The binder covered a patch of a SUKH-4 family immunity protein made up of a helix near the end of the chain and the loops and strands beside it. The patch mixed greasy side chains with many acidic ones, and the 69-residue minibinder met it with the strands of a sheet.

Target sequence: MITHNQLADAFGEENIVLLDDQKARTAHLSTKDLHLLTQVGLPRYAGPLFTTEVSQDGPGLFDIEEFEANGILNRVIFLGGPESDPYARFFLDTREGFVVLMMMTSAGSEAELVNTTLDAFVEFIYHIGRRYQSPEPETLAEVRQETDALESRLRERDAHAFREPEAWWHMAIDAIRQQGEMKHS

Starting binder: FNVRVYSARLIEEEENSVRLLLSAINEDGEDIEVNAFIKLVYAKDGDIYVQVLADSKDGVMFLRRRIGR

Computed backbone of the complex, before any changes:
Amino acid sequence: MITHNQLADAFGEENIVLLDDQKARTAHLSTKDLHLLTQVGLPRYAGPLFTTEVSQDGPGLFDIEEFEANGILNRVIFLGGPESDPYARFFLDTREGFVVLMMMTSAGSEAELVNTTLDAFVEFIYHIGRRYQSPEPETLAEVRQETDALESRLRERDAHAFREPEAWWHMAIDAIRQQGEMKHS
Amino acid sequence: FNVRVYSARLIEEEENSVRLLLSAINEDGEDIEVNAFIKLVYAKDGDIYVQVLADSKDGVMFLRRRIGR
């Protein structure tokens, strides 16, 4: 599990956002997810694929949404999104513990799986954010090796994040790989 | 990330993706080059996803969207 100190070392202490105690009391989080959001936190910016600072018009960070479907009360907590798409939004599903992506423009939209746990999501954000902070390797072979190592680590941590070629992290890693190709050609 | 594109050169084309080198004018009036990559991914259920990556000295844009069947 990524620690608060690891996030703070990577992104700066002032750039780590924590769920406040008042919202935490009403969120009905598991013990692990409560610890992650209140004690570990999320970075305000971890590169173009994740920021808490995306929306100008929409839910605020950690806003809790409740809705009833088929007699079941569902609760989600807004975590952030990719920098360039304010319609793509990451939520924690507090009932099942999944991190999901919701698209405001999807007809009959359903949540799509991003990570099986919040812990895995924070770890993905950490490693991907650190990739964007790292100096660009000198050669194409080096950048390919670094991307392969990143992908392998993430697949080992949460293989479900890569179960389909269209899955969020699968397409995100493909984009990171292509970015390396473009910078070295 | 607002640019006015005035030229596009095809760098590479594959079955489901293209790479373009765009010449554009940024918000500051400067000529910049933008490396663009556009990819389609076909899901098993028939949905189509588009990925757009644009990378320049002014920043990086990443967009992933479901666009239909």

The binder's third and fourth strands lay along the target's helix. Its fifth strand set Phe62 among the target's Leu49, Trp168, Ala172 and Ala175, and paired Arg64 and Arg65 with the target's Glu112 and Asp85. Every structure and outcome here was computed, and no affinity was measured. Each step made one or more swaps in the best design so far.

## Step 1: D47S

With D47S in place, the binder was predicted to outbind the starting design. Position 47, on the binder's fourth strand, made no lasting contact with the target as either aspartate or serine, so the contacts did not explain the gain. Shedding a negative charge may have helped near such an acidic surface. The swap was carried forward.

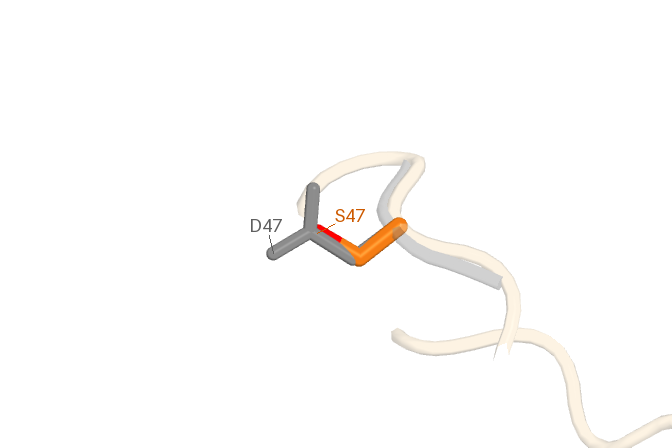
D47S, with no target residue close enough to draw; in the close-ups, the old side chain is gray, the new one orange and target residues blue. Dashes in these pictures mark polar contacts in a single prediction; the text goes by what most predictions agree on, which may be fewer bonds.

## Step 2: D55N

The predicted binding verdict for D55N was much worse. The binder's Asp55, on the fourth strand, hydrogen-bonded to the target's Gln179, and asparagine kept that bond. Elsewhere, the binder's Met61 lost touch with the target's Ser84, a small change for so large a drop. Asparagine has nearly the shape of aspartate but no charge, so the charge may have mattered here, perhaps because the target's Lys183 was nearby. Asp55 stayed.

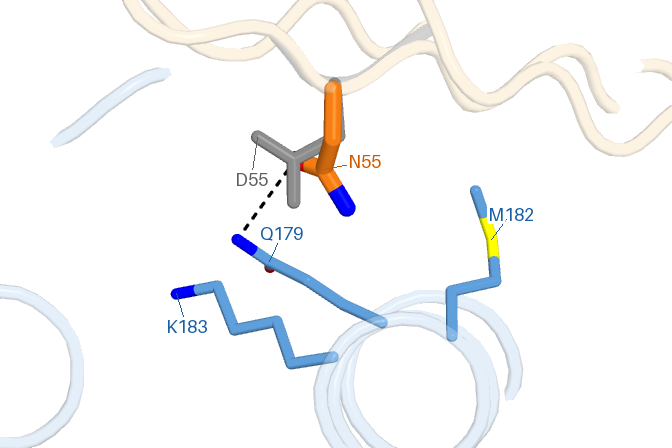
D55N beside the target's Gln179, Met182 and Lys183.

## Step 3: K44R + L63Q

According to the prediction, the K44R + L63Q variant bound worse than the best design so far. In a binder loop, Lys44 had only grazed the target's Glu164, while arginine formed a salt bridge with it. On the fifth strand, Leu63 had rested against the target's Asp85; glutamine instead leaned on Ser84 and hydrogen-bonded to its backbone. New polar contacts must repay the cost of leaving water, and these may not have. The loss could not be assigned to either swap, and both were dropped.

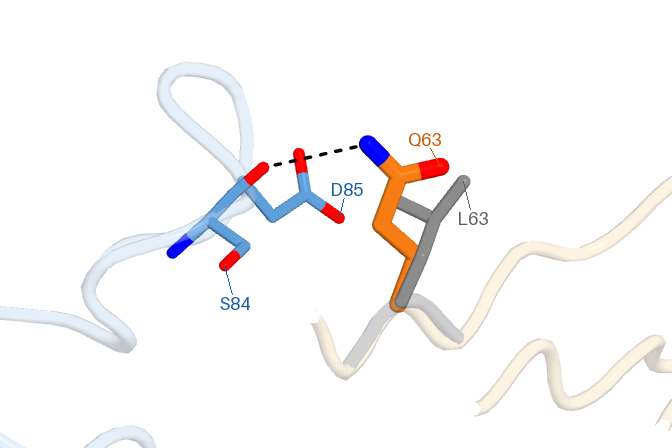
L63Q with the target's Ser84 and Asp85.

## Step 4: Y49W + M61F

Y49W + M61F was likely a wash for predicted binding. Tryptophan at binder position 49 covered the target's Glu166 and Met171, as tyrosine had, and phenylalanine at 61 took over methionine's contact with Ser84. The binder's Phe62 gained a backbone hydrogen bond to the target's Ser84 but slipped away from Ala172. The larger rings seemed to fit without finding anything new to grip, and neither was kept.

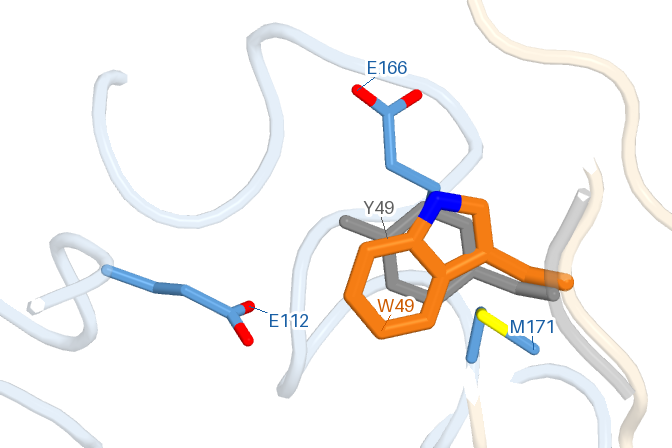
Y49W near the target's Glu112, Glu166 and Met171.

## Step 5: F62W + R64E

With F62W + R64E in place, the binder was predicted to fall far short of the best design so far, and it could no longer be placed reliably on the target. Phe62 had nestled among the target's Leu49, Trp168, Met171, Ala172 and Ala175. Arg64 had formed a salt bridge with Glu112, hydrogen-bonded to the backbone of Glu166, and lain against Trp168 and Met171. Tryptophan may have crowded the first site, and glutamate would have brought a repelling charge to the second. Either could have been responsible, and both were discarded.

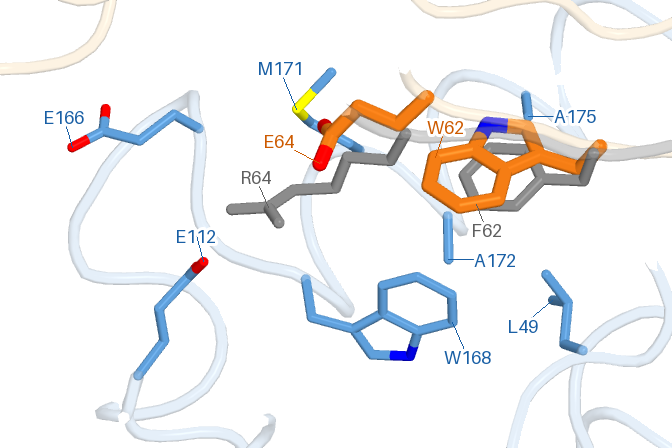
F62W + R64E laid onto the earlier design's pose, among target residues including Leu49, Glu112, Trp168 and Met171.

## Step 6: R65A

For R65A, the computed verdict was weaker binding. The binder's Arg65 had reached from the fifth strand to form a salt bridge with the target's Asp85. Alanine, short and uncharged, made no stable contact, and the binder's Met61 also lost the target's Ser84. The salt bridge probably helped hold this strand against the target's loop, and the arginine was retained.

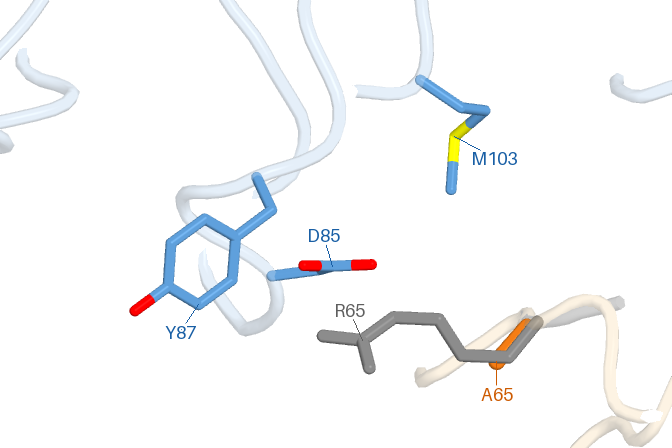
R65A with the target's Asp85, Tyr87 and Met103.

## Step 7: N35V + V60L

The prediction had the N35V + V60L variant binding less well than the best design so far. Valine at binder position 35 touched the target's Met182, just as asparagine had. Leucine at 60 kept valine's contact with the target's Pro48 and extended to Tyr132 and Gln179, while the binder's Asp55 lost its hydrogen bond to Gln179. The longer side chain may have disturbed that bond, though neither swap was tested alone. Both were left behind.

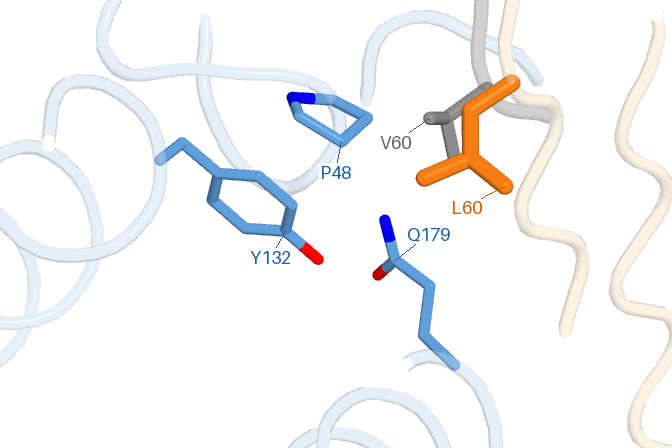
V60L among the target's Pro48, Tyr132 and Gln179.

## Step 8: R64Y + R69Q

R64Y + R69Q was likely a major setback for predicted binding, leaving no dependable model of the complex. Arg69, at the binder's tip, had held no lasting contact, whereas Arg64 had tied together the target's Glu112, Glu166, Trp168 and Met171. Tyrosine offers a broad packing surface but cannot form a salt bridge. That made position 64 the likelier cause, although this pair could not prove it. Neither swap was kept.

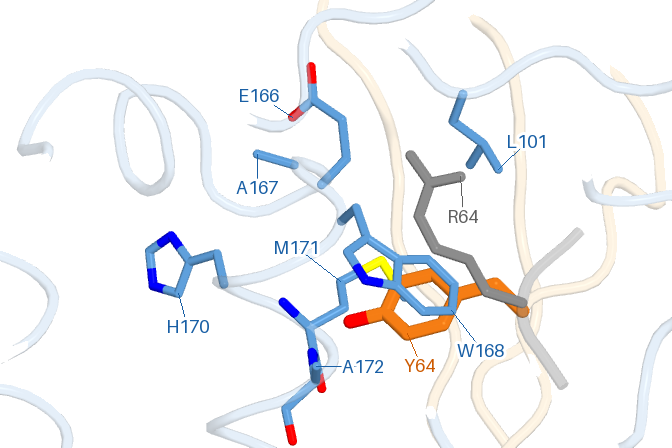
R64Y laid onto the earlier design's pose, near target residues including Leu101, Glu166, Trp168 and Met171.

## Step 9: L53A

With L53A in place, the binder appeared in the model to underperform the best design so far. Leu53, on its fourth strand, had spanned the target's Gln178, Gln179 and Met182; alanine reached only Gln179. The neighbors adjusted: the backbone of the binder's Ala54 hydrogen-bonded to Gln179, Asp55 lost its own bond to that residue, and Val60 touched the target's Tyr132. Those shifts apparently did not replace leucine's coverage of the helix, so Leu53 stayed.

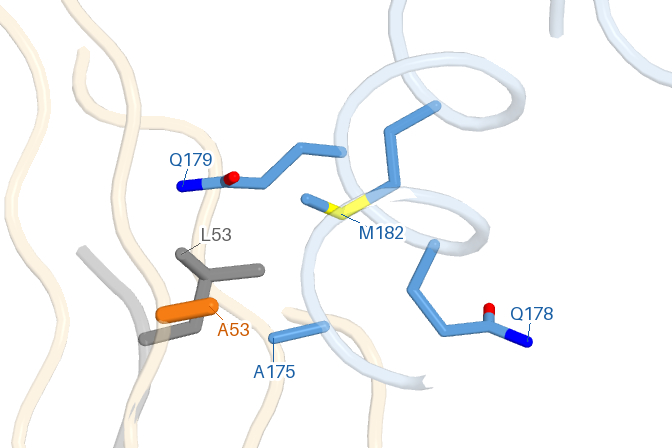
L53A facing the target's Ala175, Gln178, Gln179 and Met182.

## Step 10: D31E + A43P

The predicted verdict on D31E + A43P was far weaker binding. Both positions lay on the binder's third strand. Residue 31 stayed clear of the target before and after, and proline at 43 touched the target's Glu166 as alanine had, so the contacts offered no explanation. Proline lacks a backbone NH and often distorts strands, which made it a plausible but unproven cause. The pair was rejected.

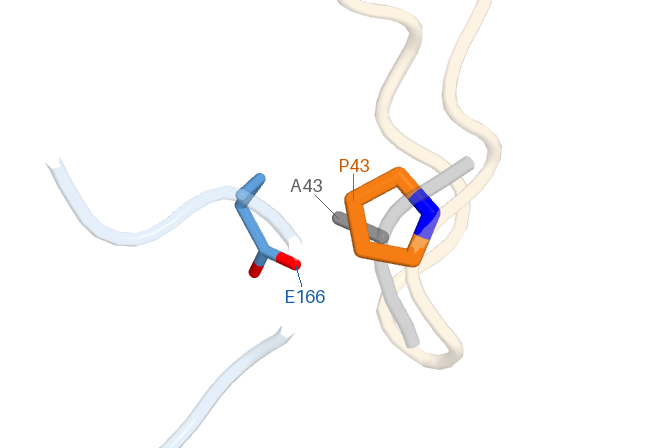
A43P next to the target's Glu166.

## Step 11: S7E + Q51M

According to the prediction, the S7E + Q51M variant bound better than the best design so far. Position 7, on the binder's first strand, had no lasting target contact in either form. Gln51, on the fourth, had hydrogen-bonded to the backbone of the target's Met171 and touched that residue and Ala175. Methionine gave up the bond and settled against Asp174 and Ala175. A flexible, nonpolar side chain may have suited this stretch of helix better than a buried amide, but the credit could not be divided. Both swaps were carried forward.

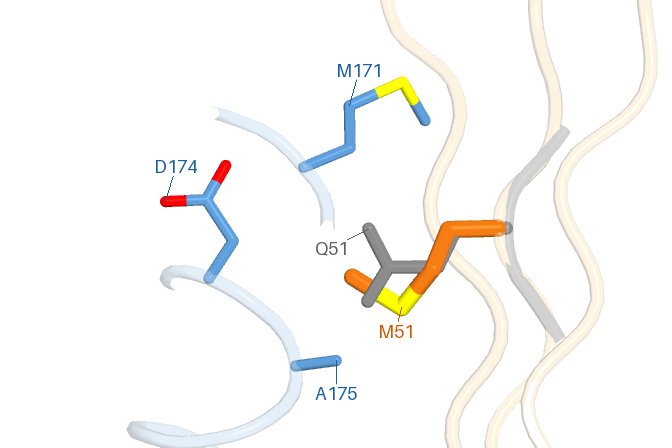
Q51M against the target's Met171, Asp174 and Ala175.

## Step 12: A43D + M61Y

A43D + M61Y was likely a setback for predicted binding. Aspartate at binder position 43 kept alanine's contact with the target's Glu166 but put two negative charges close together. Tyrosine at 61 touched the target's Ser84, as methionine had. Repulsion was the more obvious suspect, especially since a ring at 61 had seemed tolerable in step 4, but neither swap was isolated. Both were dropped.

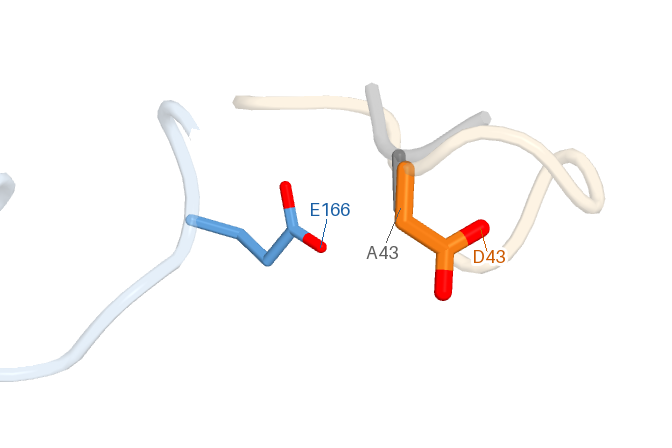
A43D next to the target's Glu166.

## Step 13: R64Y

With R64Y alone in place, the binder was predicted to trail the best design so far by a wide margin, and its position on the target became uncertain. Losing the binder's Arg64 was therefore enough to produce the kind of collapse seen in step 8. Arginine had offered a charged tip to the target's Glu112, a hydrogen bond to the Glu166 backbone and a long stem to Trp168 and Met171. A rigid, neutral ring apparently could not do all those jobs, and Arg64 stayed.

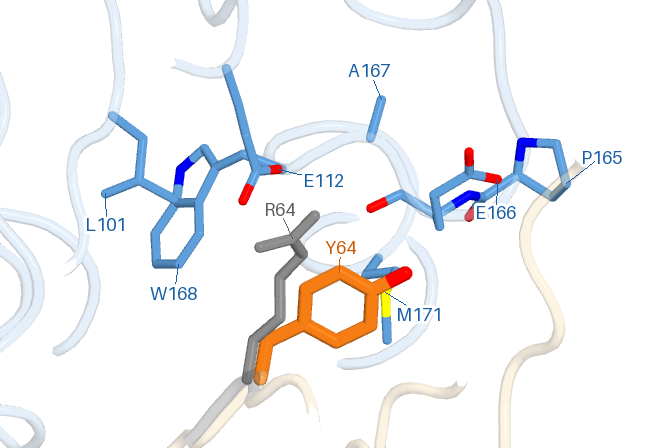
R64Y laid onto the earlier design's pose, near target residues including Glu112, Glu166, Trp168 and Met171.

## Step 14: I11L

The computed binding verdict for I11L was steady. Neither isoleucine nor leucine at this position on the binder's first strand held a contact with the target. Exchanging similar side chains away from the interface gave little reason for change, and Ile11 was retained.

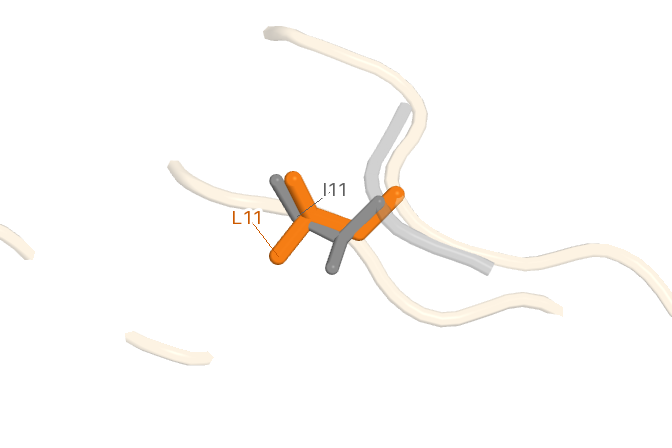
I11L, with no target residue near enough to be shown.

## Step 15: R19Y + R64Q

By the prediction, the R19Y + R64Q variant bound far worse than the best design so far, with no trustworthy placement on the target. The binder's Arg19, on the second strand, had touched the target's Met182 and hydrogen-bonded to Ser185. At 64, glutamine could still donate hydrogen bonds, but it lacked arginine's reach and its charge for the target's Glu112. The result matched the other replacements of Arg64, although R19Y may have contributed. Both arginines stayed.

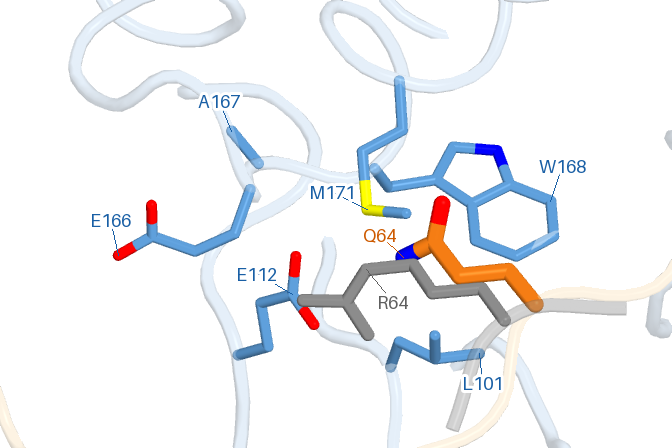
R64Q laid onto the earlier design's pose, among target residues including Glu112, Glu166, Trp168 and Met171.

## Step 16: E13R

E13R was likely a wash for predicted binding. Position 13, on the binder's first strand, formed no lasting target contact with either charge. Adding positive charge was evidently not enough in itself, even against an acidic target, and the swap was not kept.

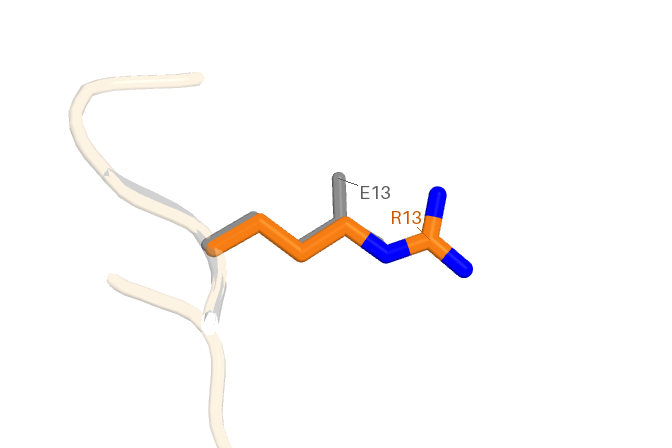
E13R, with no target residue close enough to draw.

## The final design

The best design overall came from step 11 and carried S7E + D47S + Q51M. It was predicted to bind far better than the start, with a confidently modelled interface. That interface also included a salt bridge from the binder's Arg66 to the target's Glu110, which the starting model lacked.

Final binder: FNVRVYEARLIEEEENSVRLLLSAINEDGEDIEVNAFIKLVYAKDGSIYVMVLADSKDGVMFLRRRIGR

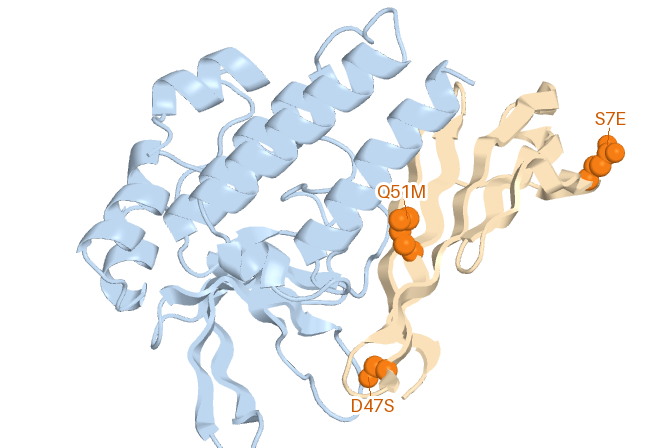
The whole final complex, with the target pale blue, the binder pale orange and side chains that differ from the start as orange spheres.

## What this target wants

Above all, the predictions favored arginine at binder position 64, pairing with the target's Glu112 while lying against Trp168 and Met171. They also favored Arg65 opposite the target's Asp85, a leucine-sized side chain at 53 to cover the helix, and aspartate over asparagine at 55, beside the target's Gln179. The binder's Phe62 filled a greasy site, though it was never varied alone. Methionine at 51 was favored in company with Glu7, and serine beat aspartate at 47 without any lasting target contact.

The predictions argued most clearly against replacing Arg64, shortening residues 53 or 65, or neutralizing Asp55. More tentatively, they disfavored proline or an acid at 43, next to the target's Glu166, and extra bulk at 60. What they favored was positive charge placed directly against the target's acids, with well-fitted nonpolar side chains along its helix.